# Substitutions in a minibinder against the CdGAPr Rho-GAP domain

The target was the Rho-GAP domain of the GTPase-activating protein CdGAPr from Drosophila melanogaster.

Target sequence: CDLSEHLLNSGQDIPMVLRSCAEFIENYGVIDGIYRLSGITSNIQRLRRAFDEERVPDLGNPEMKQDIHAVSSLLKMYFRELPNPLCTYQLYDNFVEAIQVKADEADERLRLMKETVLKLPPPHYRTLKYLAEHLYKVSQHHGRTGMTDKNLAIVWAPNLLRSPALESGGVAALRGVGVQAVVTEYLIRNCHNIF

Starting binder sequence: SKKELKKLIKKLVKIFKKQKKEAKKNAKNKELFEYWEDKADHTQGAAYAIVHYILKDYELIDRLEEVLWDIFKKENYKEGLKIVEELLN

Modelled complex:
């Protein structure tokens, strides 16, 4: 289901799955490899079913603490399954252009990135802001988790940005696709200045 | 296809290995070291992105990402690529 449509119909400012999973991970998820390691498939599917039915699982119960990686896996899956990615197909090139500004032009890079996120539909803007701030908080624990902002960006980027050209093109369209992680890293690292 | 994905992963691992060698070669030059480490991170990101574009099976994607981590961050190239072959067979 489209993000904007979902949030309009449910009356939520951001997806319930994002708020619930992010809060759980912030409280219990300072563990090695958070967002990198996968949960048990059956646990992921159980959680998915609950959220699809608009039920908030009791994430504080001991059973949920037995497979924290199922929670992080579900959250990534939610964003991967959006018909229009969180950063949108329409603005993909804008995000790429902003990050390709030369390193010695940091003010211009920030300006373009701020301009780009403001072009997002409001539901996408709110959700990206919350997610970026969440990932920033998680990155502050990298000494225990191994998951720096750069490492989080590597594992998160494919779930947030998808190139329209890659969806319709062949192998040649894969050139430069690694830029998605650079965009994501910038969004996480600079979220408090961008949003 | 899975066959094309295997070829792309092997190509990216080859590129990554060269980039890590360049970074190591320039370890005493902070600017050049960071340049080559950054290029290596981009190559890793490309591998993750390609897996997501070609595959639709989330469980397989998750398994591959864990193996790719061993390859790129732990530099476990031979063992990691063997597992990639097995997973994409």
């Amino acid at each position: 289901c489209d993000l904007s449509e979902h949030l309009l119909n449910s009356g939520q400012d951001i997806p319930m799955v994002l708020r619930s999973c992010a809060e759980f991970i912030e409280n219990y998820g300072v563990i090695d490899g958070i967002y990198r390691l996968s949960g048990i498939t059956s646990n992921i599917q159980r959680l998915r079913r609950a959220f699809d039915e608009e039920r908030v699982p009791d994430l504080g119960n001991p059973e949920m603490k037995q497979d924290i990686h199922a929670v992080s896996s579900l959250l990534k899956m939610y964003f991967r399954e959006l018909p229009n990615p969180l950063c949108t197909y329409q603005l993909y090139d804008n995000f790429v252009e902003a990050i390709q500004v030369k390193a010695d032009e940091a003010d211009e890079r920030l300006r373009l990135m701020k301009e780009t996120v403001l072009k997002l539909p409001p539901p996408h803007y709110r959700t990206l802001k919350y997610l970026a701030e969440h990932l920033y908080k998680v990155s502050q624990h990298h000494g225990r988790t191994g998951m720096t902002d750069k490492n989080l960006a590597i594992v998160w980027a494919p779930n947030l940005l998808r190139s329209p050209a890659l969806e319709s093109g062949g192998v040649a369209a894969l050139r430069g696709v690694g830029v998605q992680a650079v965009v994501t890293e910038y969004l996480i690292r600079n979220c408090h200045n961008i949003f | 296809s899975k066959k094309e994905l295997k070829k792309l992963i092997k190509k990216l691992v080859k590129i990554f290995k060269k980039q890590k060698k360049e970074a190591k070669k320039n370890a005493k030059n902070k600017e050049l070291f960071e340049y080559w480490e950054d290029k290596a991170d981009h190559t890793q990101g490309a591998a993750y992105a390609i897996v997501h574009y070609i595959l639709k099976d989330y469980e397989l994607i998750d398994r591959l990402e864990e193996v790719l981590w061993d390859i790129f961050k732990k530099e476990n190239y031979k063992e990691g690529l063997k597992i990639v072959e097995e997973l994409l067979n």

All structures and outcomes were obtained by computation rather than measured.

## 1. Tyr53Ile

With Tyr53Ile in the binder's second helix, predicted binding held about steady, and the parent sequence was retained. The tyrosine had lain against target Arg162, Ser163, Leu166, Glu167 and Val177, hydrogen bonding to Gln180 and the Ser163 backbone. Isoleucine reached only Leu166, and binder Leu8 also lost contact with target Val171. The contacts did not explain why so much could be given up so cheaply.

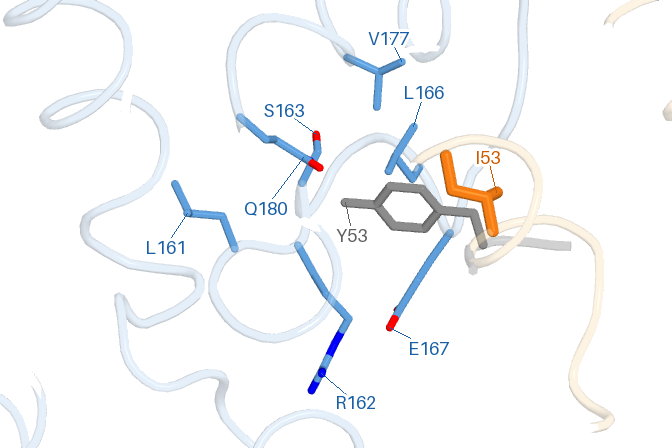
Tyr53Ile, with the old side chain gray, the new one orange, and target residues including Ser163, Leu166 and Gln180 blue. The close-ups each come from a single predicted structure, whose polar contacts are dashed; the text follows the consensus of the predictions, so the two can differ.

## 2. Asp41Leu + Tyr48Val + Tyr58Val + Ile61Tyr

Carrying Asp41Leu + Tyr48Val + Tyr58Val + Ile61Tyr, the binder was predicted to attach far less firmly, and the mutant was discarded. Leu41 touched target Lys150 and Ile154 but could not replace the salt bridge to Lys150. Val48 fell short of target Val155, and Val58 only grazed target Met77 and Arg80, although Tyr61 settled against Arg80. The lost charge pair and the two shortened side chains were all plausible causes.

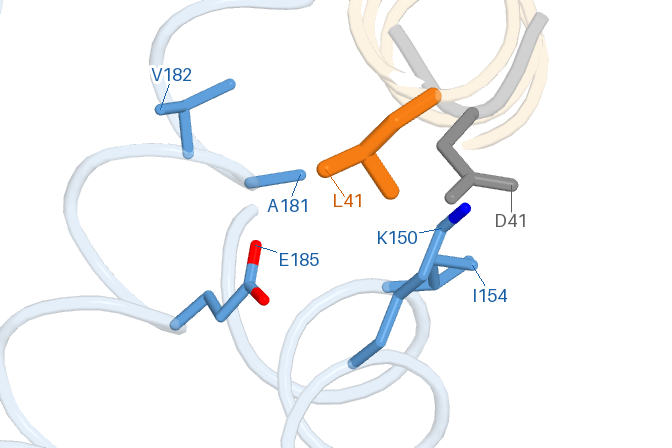
Asp41Leu beside target Lys150, Ile154 and Glu185.

## 3. Asp41Glu + Leu55Tyr + Trp69Tyr + Lys73Leu

Asp41Glu + Leu55Tyr + Trp69Tyr + Lys73Leu was a predicted regression from the parent sequence and was not kept. Glu41 preserved the salt bridge to target Lys150 but approached the like charge of target Glu185. Tyr55 lost a backbone hydrogen bond to target Arg80, Tyr69 retained only target Arg36, and Leu73 could not hydrogen bond to target Asn151. Binder Asp38 and Tyr53 also lost interactions, so no single cause stood out.

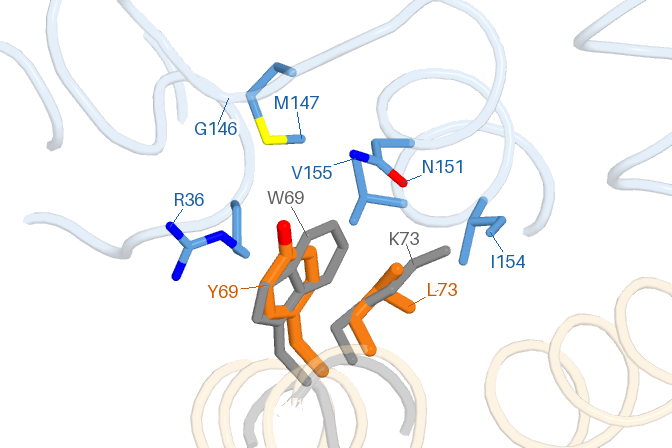
Trp69Tyr + Lys73Leu near target Arg36, Met147 and Asn151.

## 4. Ile61Gln + Lys73Leu

Modelled binding dropped with Ile61Gln + Lys73Leu, both in the third helix, and the parent sequence stood. Position 61 only brushed target Arg80 before and after, whereas Leu73 again gave up the hydrogen bond to target Asn151. Binder Asp38 lost its salt bridge to target Lys150, and binder Tyr48 left target Val155. Removal of the lysine's polar tip seemed the likelier cause, though it was not isolated.

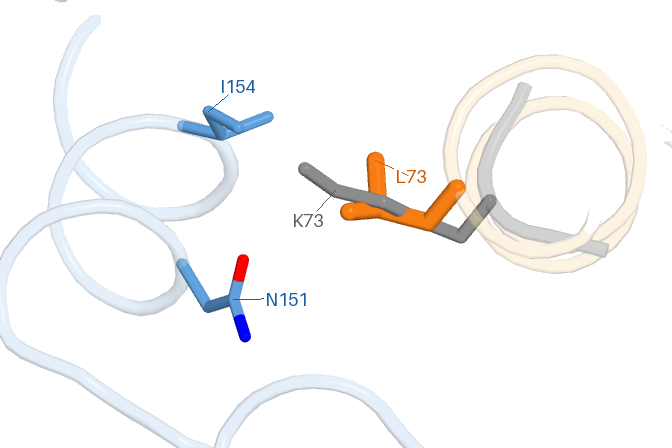
Lys73Leu beside target Asn151 and Ile154.

## 5. Trp69Tyr + Lys73Asp

With Trp69Tyr + Lys73Asp, the binder was expected to hold less firmly, and neither substitution was kept. Tyr69 still met target Arg36, Met147 and Asn151 but missed Val155, and the short Asp73 made no hydrogen bond to Asn151. Binder Asp38 lost its salt bridge, while binder Asp41 came near the similarly charged target Glu185. Both reduced reach and poorer charge pairing may have contributed.

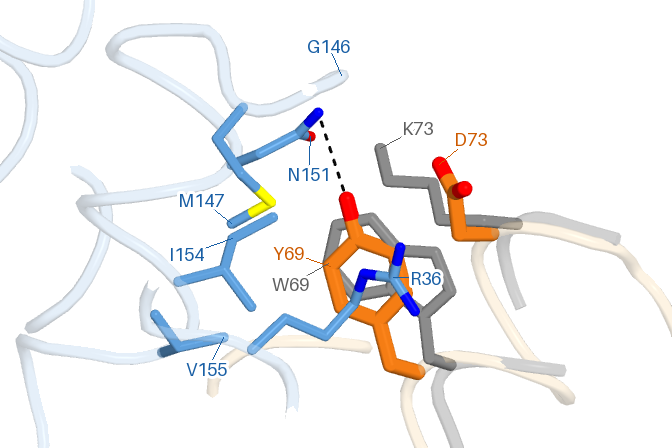
Trp69Tyr + Lys73Asp among target Arg36, Met147, Asn151 and Val155.

## 6. Trp69Asn

Trp69Asn alone was a large computed regression and was rejected. From the third helix, the tryptophan had spanned target Arg36, Met147, Asn151 and Val155, while asparagine touched only Arg36. Binder Tyr48 also lost Val155, and binder Lys73 its hydrogen bond to Asn151. The broad indole ring probably both covered this partly nonpolar surface and held neighbouring contacts in register.

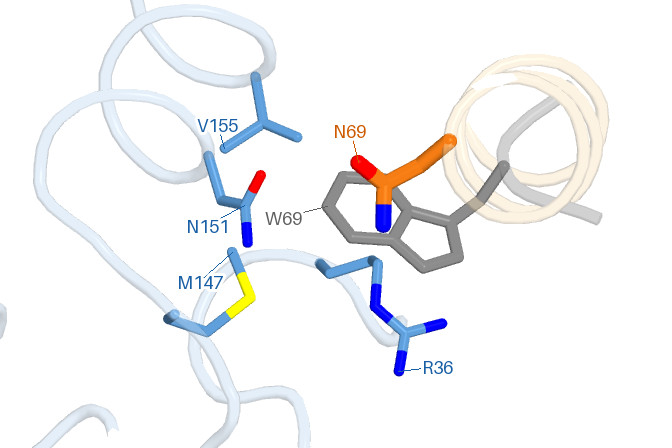
Trp69Asn facing target Arg36, Met147, Asn151 and Val155.

## 7. Tyr53Glu + Lys73Asp

Predicted binding fell with Tyr53Glu + Lys73Asp, leaving the parent sequence in place. Glu53 kept only target Leu166 and sat near the negative charge of target Glu167. Asp73 made no lasting contact, and binder Trp69 slipped off target Met147. Because the tyrosine's contacts had been dispensable in mutant 1, the lost lysine or the new repulsion offered a better explanation.

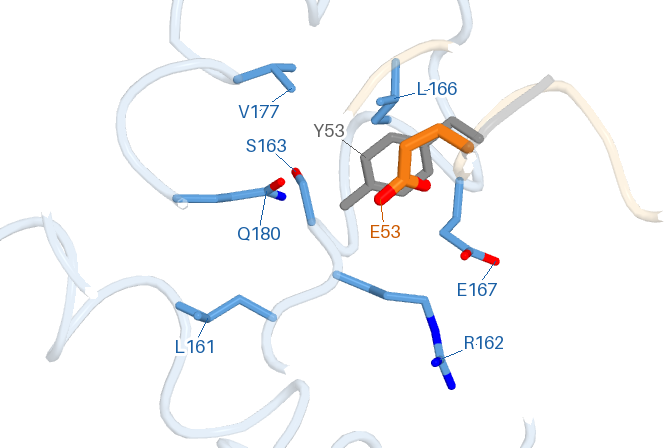
Tyr53Glu near target Ser163, Leu166 and Glu167.

## 8. Tyr58His

Carrying Tyr58His, the binder was predicted to attach more firmly, and this mutant became the parent sequence. The histidine, in the third helix, preserved the packing against target Met77, Arg80 and Glu81 and added hydrogen bonds to Arg80 and Glu81. Binder Ile61 also closed onto Arg80. A compact ring able both to donate and to accept hydrogen bonds appeared well suited to these oppositely charged neighbours.

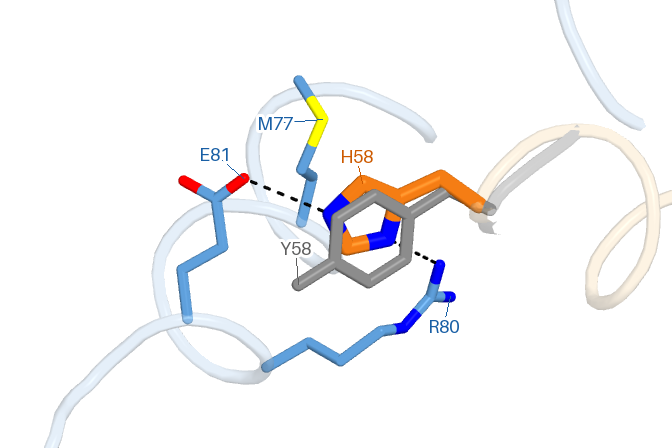
Tyr58His against target Met77, Arg80 and Glu81.

## 9. Leu8Glu + His42Leu + Ile50Val + Tyr53Glu

Leu8Glu + His42Leu + Ile50Val + Tyr53Glu brought essentially no predicted change and was not adopted. Position 8 skimmed target Leu174 either way, position 42 exchanged target Val182 for Val179, and Val50 withdrew from Leu174. Glu53 kept target Leu166 without the tyrosine's hydrogen bonds, and binder Tyr48 lost target Val155. This side of the interface seemed tolerant, although opposing effects could have cancelled.

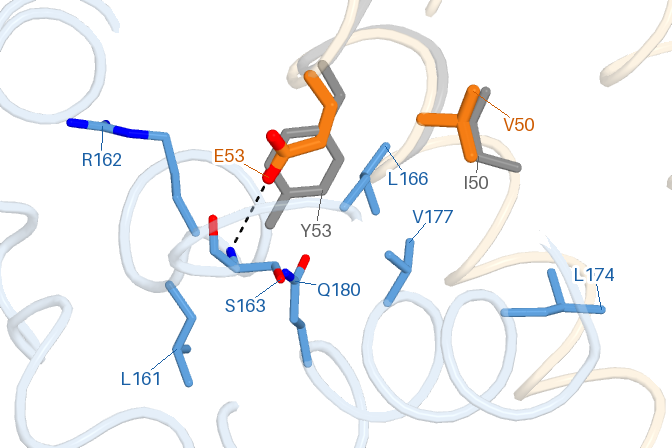
Tyr53Glu + Ile50Val near target Leu166, Leu174 and Val177.

## 10. Leu8Tyr

Modelled binding stayed about level with Leu8Tyr, so the parent sequence was unchanged. The larger ring reached from the first helix to rest on target Leu174, which leucine had only grazed. The added contact evidently counted for little in this setting.

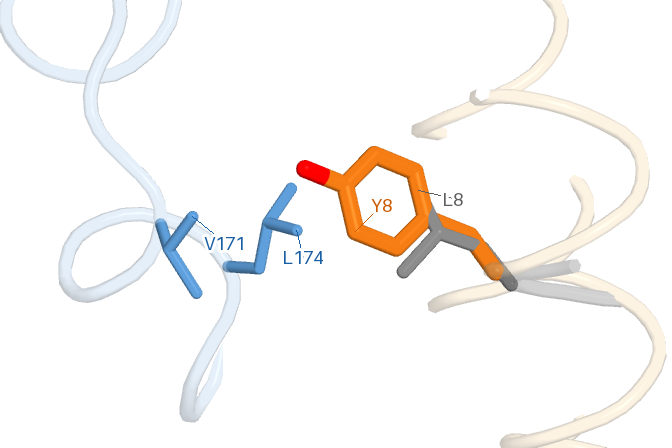
Leu8Tyr beside target Val171 and Leu174.

## 11. Tyr48Arg + His58Trp

Bearing Tyr48Arg + His58Trp, the binder was expected to attach less firmly, and the pair was dropped. Arg48 kept target Ile154 but lost Val155. Trp58 touched only target Met77, forfeiting the packing and hydrogen bonds with Arg80 and Glu81, while binder His42 shifted from target Val182 to Gly178 and Val179. Either the charge beside a nonpolar patch or the loss of histidine's polar fit could have been responsible.

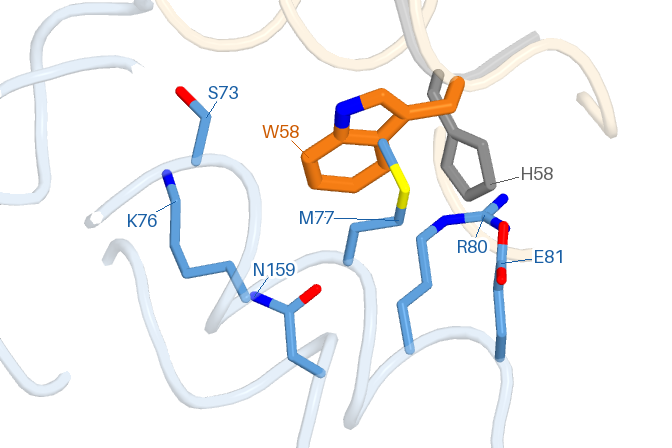
His58Trp near target Met77, Arg80 and Glu81.

## 12. Asp62Trp + Glu66Asp

Asp62Trp + Glu66Asp was computed to be about equal to the parent sequence and was not retained. Trp62 traded a salt bridge with target Arg80 for added packing on target Ile44, Ser73 and Met77. The shorter Asp66 lost the hydrogen bonds to target Ser38. Arg80 hydrogen bonded to binder His52 and Leu55 instead of His58, so gains may have balanced losses.

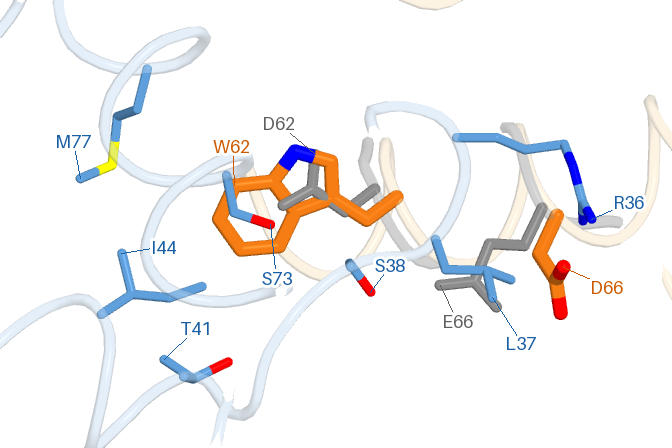
Asp62Trp + Glu66Asp among target Leu37, Ser38, Ile44 and Met77.

## 13. His58Tyr + Glu59Gln

Predicted binding declined with His58Tyr + Glu59Gln, and the mutant was set aside. The restored tyrosine lay against target Arg80 and Glu81 without hydrogen bonding and missed Met77, while binder Ile61 drew away from Arg80. Gln59 loosened the contact with target Thr41. The result agreed with mutant 8, though position 59 may have shared in the loss.

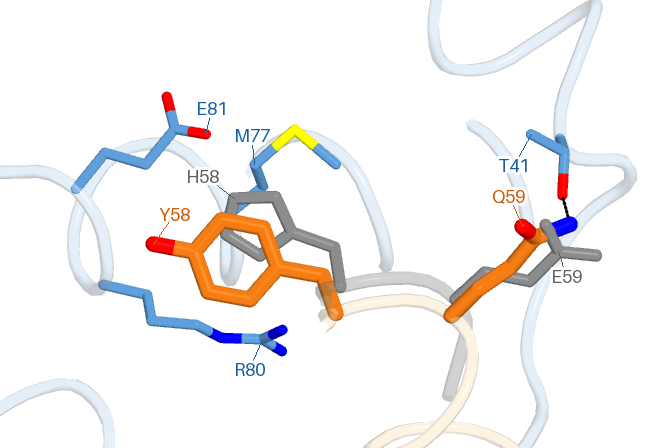
His58Tyr + Glu59Gln beside target Thr41, Met77, Arg80 and Glu81.

## 14. His42Thr + Gln44Met

Carrying His42Thr + Gln44Met in its second helix, the binder was predicted to hold more firmly, and both substitutions joined His58 in the parent sequence. Thr42 rested on target Gly178, whereas histidine had met Val182. Met44, like glutamine, lay against target Ile154. A small side chain may have fitted closely over the glycine, and methionine may have better matched the nonpolar isoleucine, but their effects were not separated.

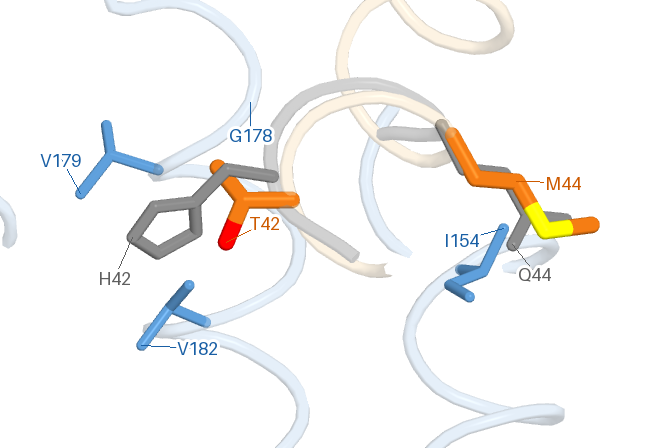
His42Thr + Gln44Met near target Ile154, Gly178 and Val182.

## 15. Leu8Tyr + Lys39Glu + Lys73Arg + Asn76Lys

Leu8Tyr + Lys39Glu + Lys73Arg + Asn76Lys was a predicted improvement and became the parent sequence. Tyr8 added target Val171 to the existing contact with Leu174, and Arg73, a long donor like lysine, maintained the hydrogen bond to target Asn151. Binder positions 39 and 76 had no stable target contact before or after. Since Leu8Tyr alone had been neutral in an earlier parent sequence, the contacts left the source of the gain unclear.

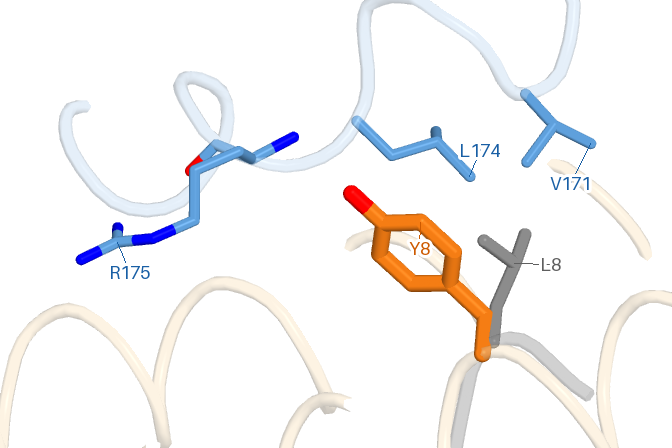
Leu8Tyr beside target Val171, Leu174 and Arg175.

## 16. Ile50Leu + Asp62Asn + Trp69Tyr + Glu79Lys

Computed binding dropped with Ile50Leu + Asp62Asn + Trp69Tyr + Glu79Lys, and none was carried forward. Leu50 kept target Leu174, and position 79 stayed out of contact. Asn62 reduced the salt bridge with target Arg80 to a hydrogen bond, while Tyr69 hydrogen bonded to target Asn151 but lost packing there and on Met147. Elsewhere, binder Glu65 paired with target Lys76, and binder Lys74 neared the like charge of target Arg36. The smaller ring at 69 was a plausible but unproven cause.

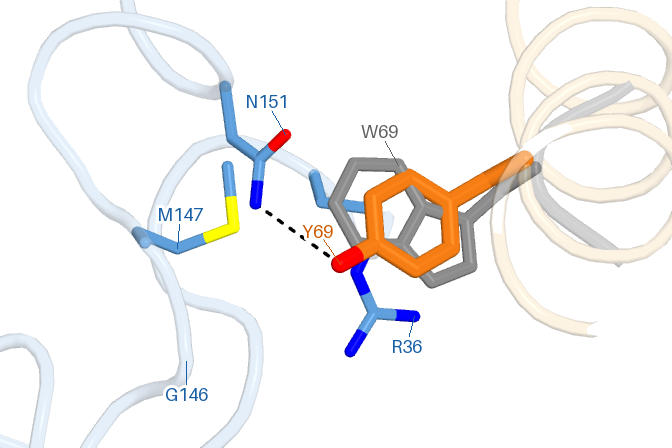
Trp69Tyr facing target Arg36, Met147 and Asn151.

## 17. Gln19Glu + Ile50Val

With Gln19Glu + Ile50Val, the binder was expected to attach about as firmly as before, and the parent sequence remained. Glu19, in the first helix, formed a new salt bridge with target Arg175, while Val50 left target Leu174 and only brushed Val177. The two changes may have offset each other, or both may have mattered little.

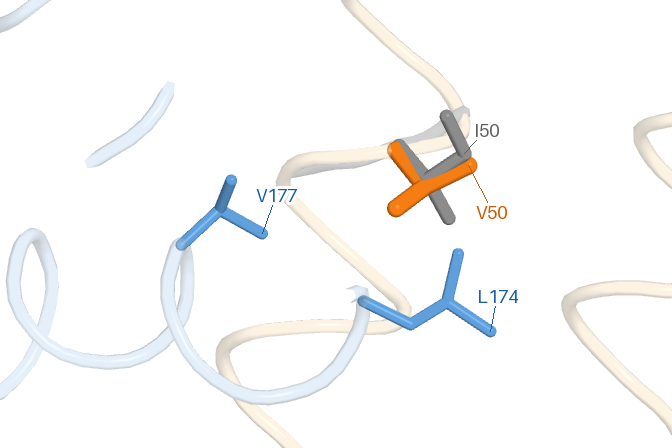
Ile50Val beside target Leu174 and Val177.

## The final design and the target's preferences

The best design was mutant 15, predicted to bind far better than the starting sequence. It carried Leu8Tyr + Lys39Glu + His42Thr + Gln44Met + Tyr58His + Lys73Arg + Asn76Lys, and its interface was modelled with confidence.

Final binder sequence: SKKELKKYIKKLVKIFKKQKKEAKKNAKNKELFEYWEDEADTTMGAAYAIVHYILKDHELIDRLEEVLWDIFRKEKYKEGLKIVEELLN

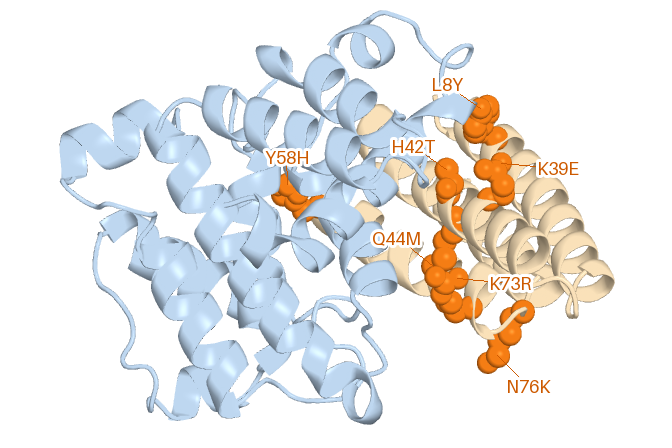
The final complex, with the target pale blue, the binder pale orange and side chains differing from the start as orange spheres.

The predictions most clearly favored two binder residues, each tested by a single substitution: a broad tryptophan at 69, over target Arg36, Met147 and Asn151, and a hydrogen-bonding histidine at 58, against target Arg80 and Glu81. Combined substitutions also pointed to lysine or arginine at 73 to reach target Asn151, and to the pairing of threonine at 42 with methionine at 44, on target Gly178 and Ile154. More tentatively, they supported keeping binder Asp38 and Asp41 opposite target Lys150, and binder Tyr48 across target Ile154 and Val155.

The predictions disfavored smaller residues at binder position 69 and mutants with leucine or aspartate at 73, or with valine, tryptophan or tyrosine at 58. Binder positions 8, 50 and 53 were more forgiving, even though Tyr53 appeared extensively engaged with the target.